# Mutational analysis of a minibinder against an ESAT-6-like protein

The starting design was an 82-residue minibinder that laid two helices along a largely helical surface of its target, an ESAT-6-like protein from Bacillaceae. All structures were generated by a model, and all effects on binding were predicted from them rather than measured.

Target sequence: MDSNHVTDLARKYADASEKVKDSEFAIRNIAMREISSWSGKTREQFDQEFQDMLKKYNWFAQELLETSGQLHKAAALIEQTNAEIAAAERAKELASNNLSCKKPTTA

Starting binder sequence: EKENKKEMKILFRLILKEMAQLYVEFSEDDGDDFGKYVKKAIRKIMKEFAKMMAKLLGKDEDAEEEIEEAAEEVEKLLKKKQ

This is the structural model for those sequences.
């Protein structure tokens, strides 16, 4: 198992989340500039529909960041599992080597 | 009110361009599940935005032409990044 590959993927998700947040901010700023003189039902309809679209943008950014967090947790678990496997293998090797080392001391 | 629709068309084109630029940014992550997932989600958001444009512009022939031109611009951006 290679935790570095999972960590790299987690970084891709976090980077993607940041790019989506930057795009949302840019879109929001564009809209605020362009609609500042709008009023009435046209403005109210735009505001409602635009907020609904921004919720989807924001949800997507949150989904990417959550996935990044889950991948970081998975990478940590992979490293812990690899360490446990290595420790068990060394314990088996030490048990075998202790039997061999004991032979010289009994001589 | 006609001025509002003209300004709305300009706004929609600017927003679509921003979404297309975001989409293209992930086109270089070709072939893996990450790139496919992100592009699919952005495309879904762009489709929902197109529905919003049609609703607010009242399916005017000018509005449909603007949406079609924006879609062509997105396609050109995608081909350039290949």
């Amino acid at each position: 198992m290679d935790s570095n590959h999972v960590t790299d993927l987690a970084r891709k998700y976090a980077d993607a989340s940041e790019k989506v947040k930057d795009s949302e901010f840019a879109i929001r700023n564009i809209a605020m500039r362009e609609i500042s003189s709008w009023s009435g039902k046209t403005r109210e309809q735009f505001d409602q529909e635009f907020q609904d679209m921004l919720k989807k943008y924001n949800w997507f950014a949150q989904e990417l960041l959550e996935t990044s967090g889950q991948l970081h947790k998975a990478a940590a678990l992979i490293e812990q599992t690899n360490a446990e496997i290595a420790a068990a293998e060394r314990a088996k090797e030490l048990a075998s080597n202790n039997l061999s080392c004991k032979k010289p001391t009994t001589a | 009110e006609k001025e509002n629709k003209k300004e709305m068309k300009i706004l929609f084109r600017l927003i679509l361009k921003e979404m297309a630029q975001l989409y293209v940014e992930f086109s270089e992550d070709d072939g893996d599940d990450f790139g496919k997932y992100v592009k699919k989600a952005i495309r879904k958001i762009m489709k929902e935005f197109a529905k919003m444009m049609a609703k607010l512009l009242g399916k005017d022939e000018d509005a449909e032409e603007e949406i079609e031109e924006a879609a062509e611009e997105v396609e050109k951006l995608l081909k350039k990044k290949q």

On the binder's first helix, Glu7 and Met8 met target Trp38, while Leu11 sat among target Ile30, Ala31, Glu34 and Phe46. Further along, binder Ile15, Glu18 and Met19 gathered around target Ile27, and binder Leu22 reached target Val20 and Tyr57. The second helix ran back from Phe34, beside target Tyr13, past target Phe60, Met53 and Phe46. Salt bridges joined binder Glu25, Glu48 and Lys55 to target Lys19, Lys56 and Glu49, respectively. This design was the first running best, and each mutant was made from, and compared with, the running best of the moment. All mutations were in the binder.

## 1. E7W+L22V+F26N

The predicted effect of E7W+L22V+F26N on binding was strongly unfavorable. Binder Glu7 had hydrogen-bonded to target Trp38, Leu22 had lain against target Lys19, Val20, Ser23 and Tyr57, and Phe26 had covered target Ala16 and Lys19. The mutant could not be placed reliably on the target. Loss of nonpolar surface at positions 22 and 26 was a plausible cause, although no mutation was isolated.

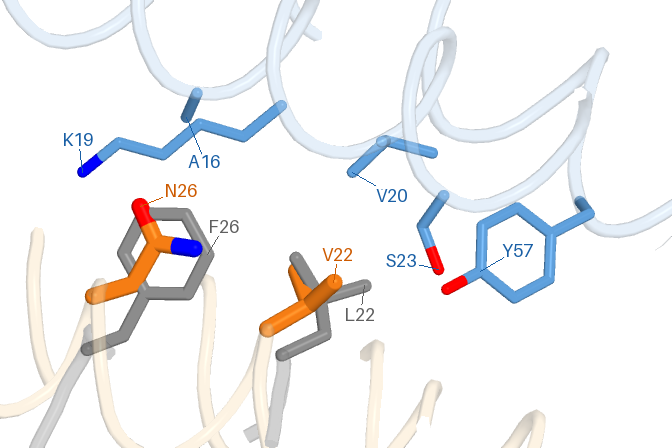
L22V and F26N near target Ala16, Lys19, Val20, Ser23 and Tyr57, with old side chains in gray, new ones in orange and target residues in blue. The close-ups each come from a single predicted structure, whose polar contacts are dashed; the text follows the consensus of the predictions, so the two can differ.

## 2. L22H+Y37N+K55E

For L22H+Y37N+K55E, the model expected binding to fall steeply, and it found no dependable arrangement of the complex. Histidine brought polarity to the site beside target Val20, asparagine removed a ring that had rested on target Phe60, and glutamate reversed the charge that had paired with target Glu49. Any of these could have contributed.

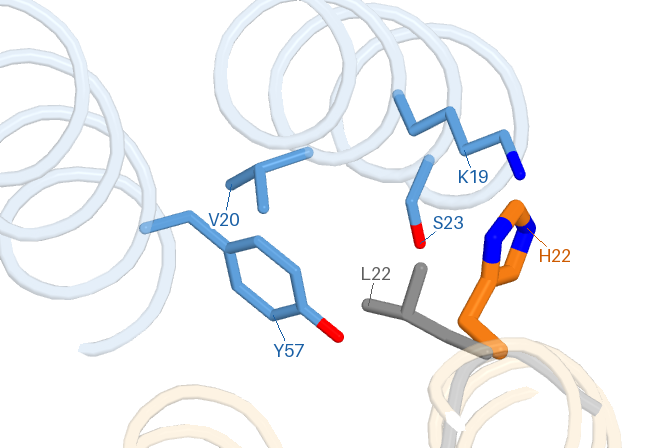
L22H with target Lys19, Val20, Ser23 and Tyr57.

## 3. E1D+L11F+F26L

It seemed that E1D+L11F+F26L left predicted affinity lower. Binder Phe11 gave up leucine's contact with target Glu34 but reached Ile35 and Phe50. Binder Leu26 still met target Ala16 and Lys19, and position 1 had no steady partner before or after. Elsewhere, the first helix gained contacts with target Ser23 and Ile30, while the second lost some packing against target Phe46 and Glu49. These mixed changes did not identify the mutation responsible.

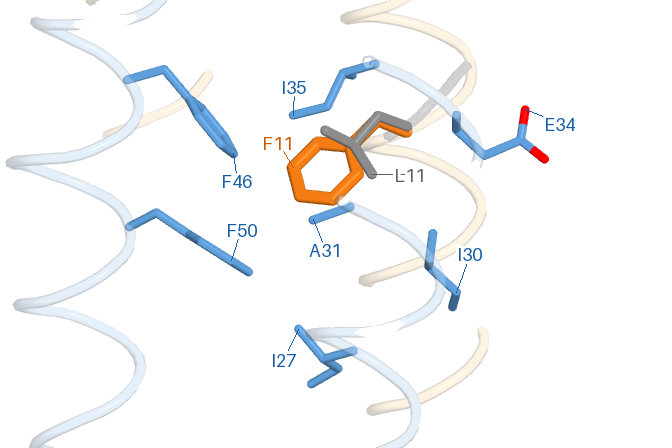
L11F among target Ile30, Ala31, Glu34, Ile35, Phe46 and Phe50.

## 4. L22I

L22I made modelled binding weaker. Where leucine had touched target Lys19, Val20, Ser23 and Tyr57, isoleucine retained only Val20. The two side chains are equal in size, but isoleucine branches closer to the backbone, so the site appeared to depend on leucine's shape as well as its hydrophobicity.

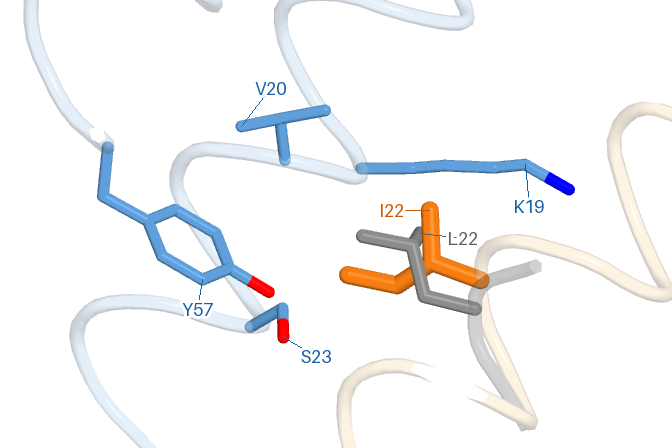
L22I beside target Lys19, Val20, Ser23 and Tyr57.

## 5. K55R

The computed effect of K55R on binding was about neutral, and the mutation was not kept. Arginine preserved the salt bridge to target Glu49, though not lysine's packing against that residue. Either positive side chain seemed adequate here.

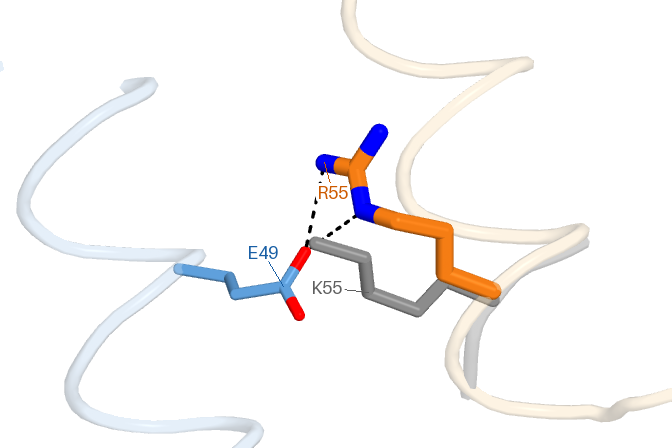
K55R opposite target Glu49.

## 6. L11F+I42V

For L11F+I42V, the model expected a large fall in binding. Binder Leu11 had been well enclosed by the target, whereas Ile42 had only grazed target Phe60. Shortening residue 42 might have disturbed the binder's own packing, or the ring at position 11 might have fitted poorly in this background. With no trustworthy model of the complex, the contacts could not settle the question.

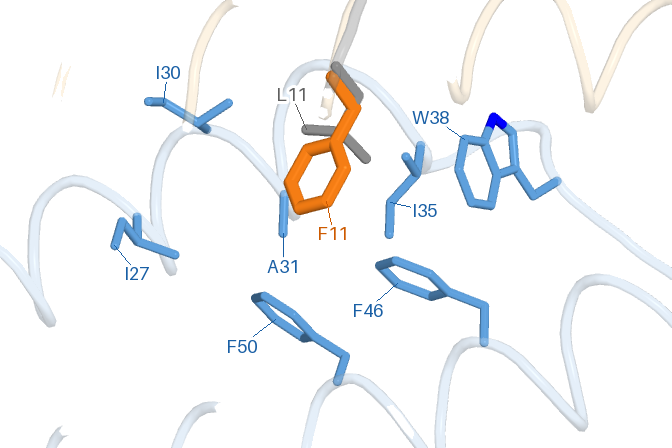
L11F with target Ile27, Ile30, Ala31, Ile35, Trp38, Phe46 and Phe50.

## 7. N4R+L11M+E18M

N4R+L11M+E18M appeared to leave predicted affinity much lower. In the running best, binder Asn4 had just brushed target Trp38, Leu11 had occupied the site by target Ile30 and Phe46, and Glu18 had lain along target Ala26 and Ile27. The mutant's position on the target was uncertain, and the loss could not be traced to any one of these sites.

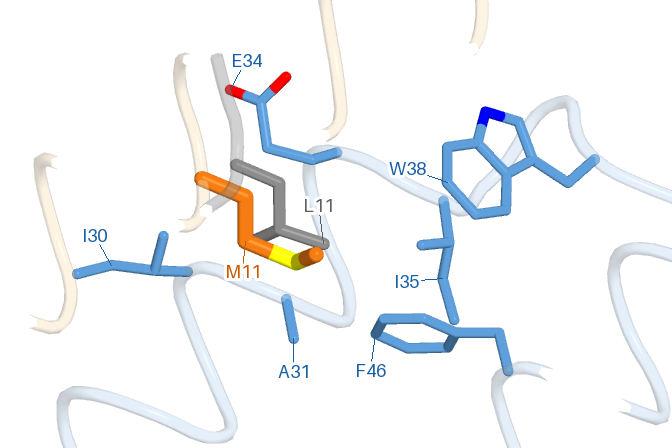
L11M near target Ile30, Ala31, Glu34, Ile35, Trp38 and Phe46.

## 8. L11W

L11W weakened predicted binding. Tryptophan kept target Glu34 and Phe46 and added Ile35 and Trp38, but it lost Ile30 and Ala31. Binder Met8 also picked up target Thr42. The bulky indole evidently sat toward the target's loop, which suggested that contacts there did not make up for leaving the helix around target Ile30.

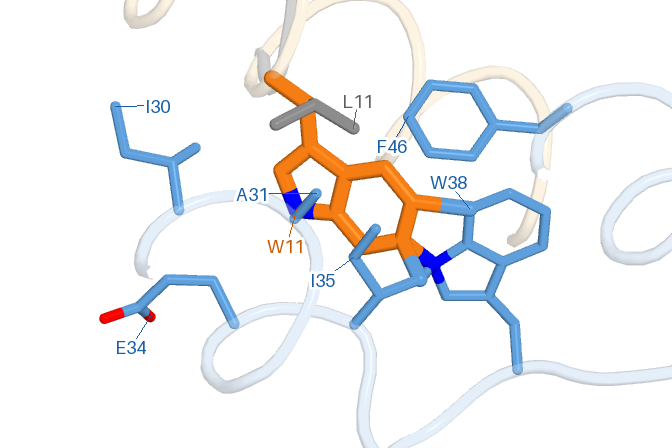
L11W among target Ile30, Ala31, Glu34, Ile35, Trp38 and Phe46.

## 9. E7F+M8I+E18Y

The predicted effect of E7F+M8I+E18Y was highly unfavorable for binding. Binder Glu7 and Met8 had both engaged target Trp38, and a phenylalanine side chain could not form a hydrogen bond as glutamate could. Tyrosine at position 18 added bulk beside target Ala26 and Ile27. No convincing complex emerged, so the share of each mutation remained unknown.

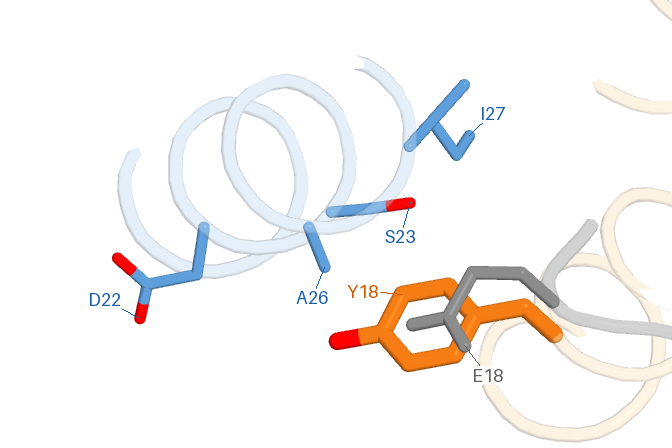
E18Y beside target Asp22, Ser23, Ala26 and Ile27.

## 10. L11F+F34L

For L11F+F34L, the model expected binding to rise, and this mutant became the running best. Binder Phe11 held on to target Ile30, Ala31 and Phe46 and exchanged Glu34 for Ile35, Trp38 and Phe50. Unlike tryptophan, it thus reached the loop without leaving the helix. Binder Leu34 lost target Leu9 but kept Lys12, Tyr13 and Ala16. Binder Glu7 gained a hydrogen bond to target Ser37, while the second helix shed some packing against target Glu49 and Phe60.

A better-filled hydrophobic pocket was a reasonable explanation. However, L11F had also been present in mutants 3 and 6, which both fared worse, so the gain could be assigned only to the pair.

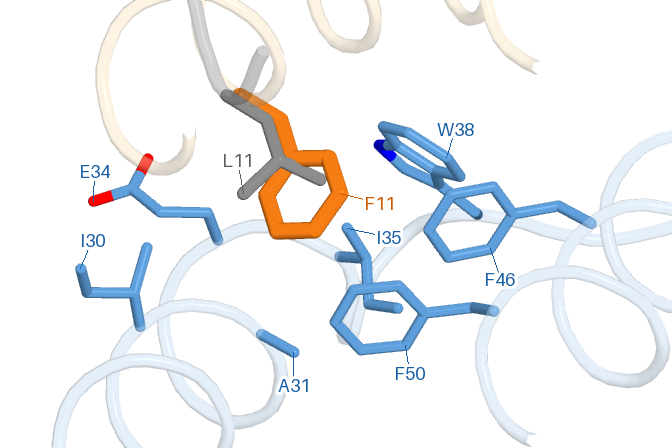
L11F surrounded by target Ile30, Ala31, Glu34, Ile35, Trp38, Phe46 and Phe50.

## 11. F11L+L34S

It seemed that F11L+L34S left computed affinity far lower. The restored Leu11 no longer reached target Ile35, Trp38 or Phe50, and binder Ser34 touched only target Tyr13. New contacts, including a salt bridge from binder Asp32 to target Lys12, did not compensate. Removing nonpolar bulk at both ends of the interface probably accounted for the loss.

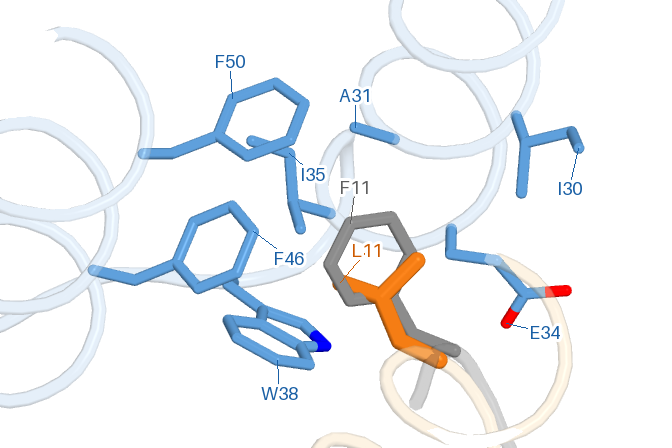
F11L with target Ile30, Ala31, Glu34, Ile35, Trp38, Phe46 and Phe50.

## 12. F26L+D32Y+Y37E

F26L+D32Y+Y37E made predicted binding much weaker, and the binder could not be positioned with any certainty. Its Phe26 had covered target Ala16 and Lys19, Asp32 had lain just within reach of target Lys12, and Tyr37 had rested on target Phe60 and Leu64. A charge facing that last nonpolar pair may have been costly, but the two loop mutations could not be excluded.

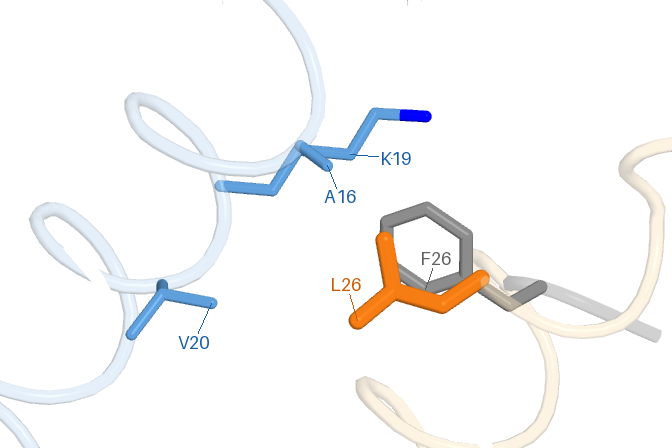
F26L near target Ala16, Lys19 and Val20.

## 13. A41V

The predicted effect of A41V was favorable for binding, and it joined L11F+F34L in the running best. Valine met target Phe60, as alanine had, but offered the ring more nonpolar surface. Binder Ile42, Met52 and Leu56 gained contacts with target Tyr57, Met53 and Trp38, respectively. Binder Glu7 lost its hydrogen bonds to target Ser37 and Trp38, and binder Val38 lost target Leu64. Closer packing along the second helix apparently outweighed these losses.

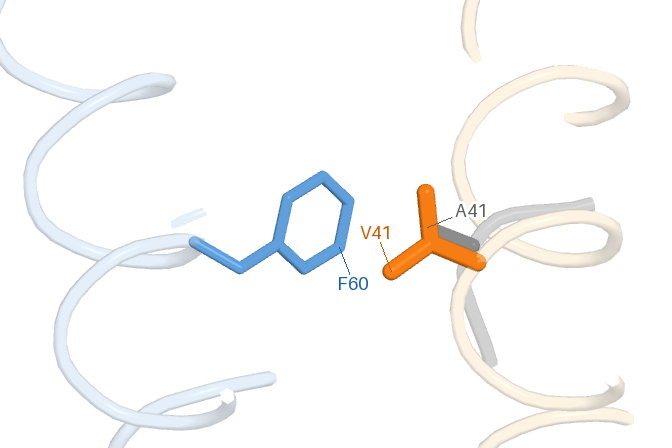
A41V against target Phe60.

## 14. Y37L

For Y37L, the model expected binding to hold roughly steady, and the running best kept its tyrosine. Leucine stayed on target Phe60 but gave up the contact with Leu64 and a hydrogen bond to Glu63. Those additional interactions therefore seemed to bring little net benefit.

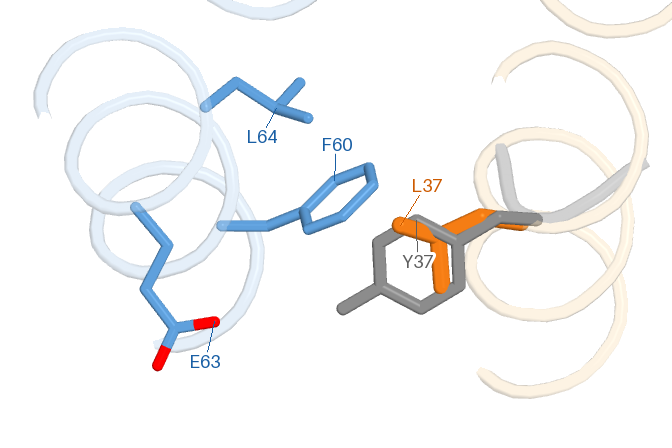
Y37L with target Phe60, Glu63 and Leu64.

## 15. E1R

E1R appeared to leave predicted affinity about where it was, and it was not carried forward. Neither side chain had a lasting contact with the target, consistent with a terminus indifferent to charge. The contact between binder Ile42 and target Tyr57 disappeared at no evident cost.

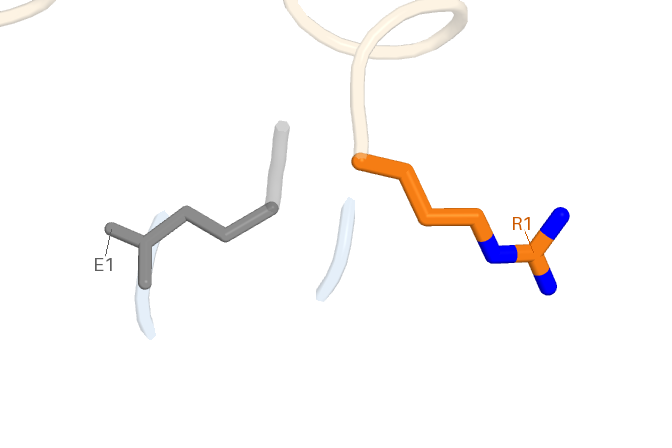
E1R, with the old binder laid onto the new pose and no target residue near enough to draw.

## 16. M8L+M53L

M8L+M53L made modelled binding far weaker. Binder Leu8 still touched target Trp38, but Leu53 lost the contact that the binder's Met53 had made with target Phe46. Binder Phe11 and Leu56 also parted from target Trp38, although Asn4 gained it. The shorter, branched leucines may have loosened the packing around these aromatic residues, but their separate effects were not resolved.

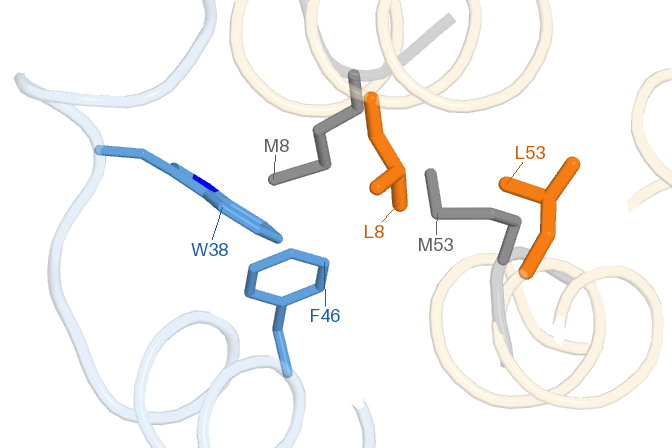
M8L and M53L near target Trp38 and Phe46.

## 17. F11Y+F49Y

The computed effect of F11Y+F49Y was unfavorable for binding. Binder Tyr11 kept target Ile30, Ile35 and Trp38 but lost Ala31, Phe46 and Phe50. Binder Tyr49 likewise lost target Phe46 and Phe50, retaining only target Met53. That both rings left the same phenylalanines suggested that this nonpolar patch accommodated hydroxyl groups poorly.

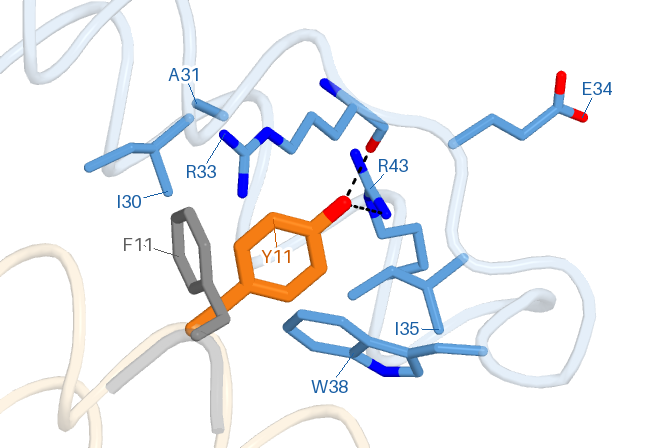
F11Y among target Ile30, Ala31, Arg33, Glu34, Ile35, Trp38 and Arg43.

## 18. E1Q+F11E

For E1Q+F11E, the model expected binding to fall sharply. Position 1 again had no steady partner. Binder Glu11 kept only target Ile30 from the former pocket and formed a salt bridge with target Arg33. The binder shifted on the target, and its Met8 left target Trp38. Most likely the new ion pair could not repay the loss of a buried aromatic ring.

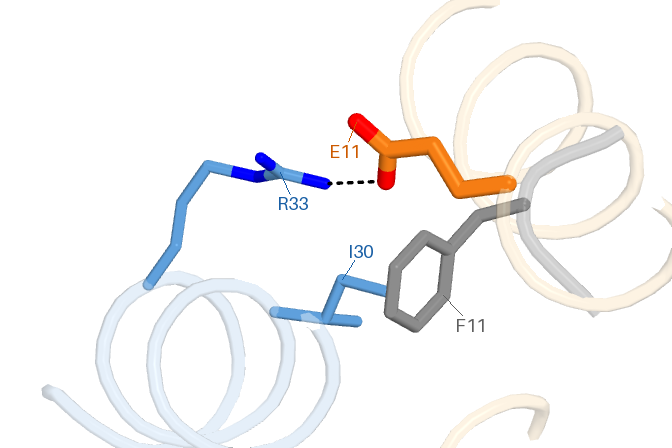
F11E with target Ile30 and Arg33, the old binder being laid onto the new pose.

## 19. M8K+I45F+K55R

It seemed that M8K+I45F+K55R left predicted affinity higher, and all three mutations entered the running best. Binder Phe45 kept isoleucine's contacts with target Met53 and Tyr57 and extended to target Lys56. Binder Lys8 still lay against target Trp38, and Arg55 maintained the salt bridge to target Glu49. In addition, binder Phe11 gained target Glu34, and binder Glu48 gained target Met53.

Because K55R alone had been neutral in the starting design, the broader ring at position 45 and the positive charge beside the target's tryptophan were the likelier contributors. Neither was tested separately.

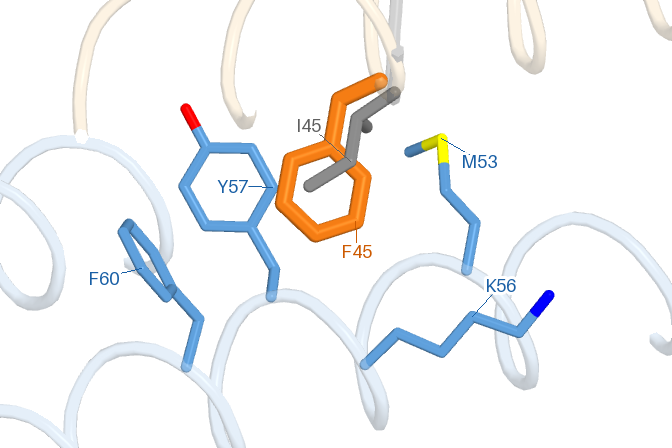
I45F beside target Met53, Lys56, Tyr57 and Phe60.

## The final design and the preferences of the target

Mutant 19 was the best design overall. It carried M8K+L11F+F34L+A41V+I45F+K55R and was predicted to bind far better than the starting design, through a confidently modelled interface.

Final binder sequence: EKENKKEKKIFFRLILKEMAQLYVEFSEDDGDDLGKYVKKVIRKFMKEFAKMMARLLGKDEDAEEEIEEAAEEVEKLLKKKQ

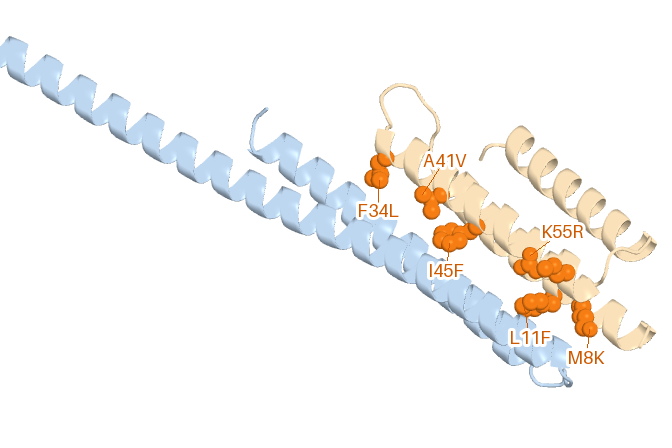
The whole final complex, with the target in pale blue, the binder in pale orange and the side chains that differ from the start as orange spheres.

The predictions favored a continuous, closely fitted nonpolar face across both binder helices. At one end, phenylalanine at position 11 spanned the pocket formed by target Ile30, Ala31, Ile35, Trp38, Phe46 and Phe50, although its introduction improved the design only together with leucine at position 34. Binder Phe49, Met52, Met53 and Leu56 completed the cover over target Phe46. Along the rest of the face, the favored residues were leucine at position 22 against target Val20 and Tyr57, valine rather than alanine at position 41 against target Phe60, and, as part of a combination, phenylalanine at position 45 over target Met53 and Tyr57.

At the edges, the best design retained glutamates opposite target Lys19 and Lys56 and a positive residue opposite target Glu49, where lysine and arginine served about equally. Binder position 1 tolerated charge reversal, and position 37 accepted leucine in place of tyrosine.

The predictions argued directly against tryptophan at position 11 and isoleucine at position 22. On the less certain evidence of combined mutations, they also disfavored a charge at position 11, hydroxyl groups on the rings at 11 and 49, small polar or acidic residues at 34 and 37, replacement of Phe26, and the paired exchange of the methionines at 8 and 53 for leucine.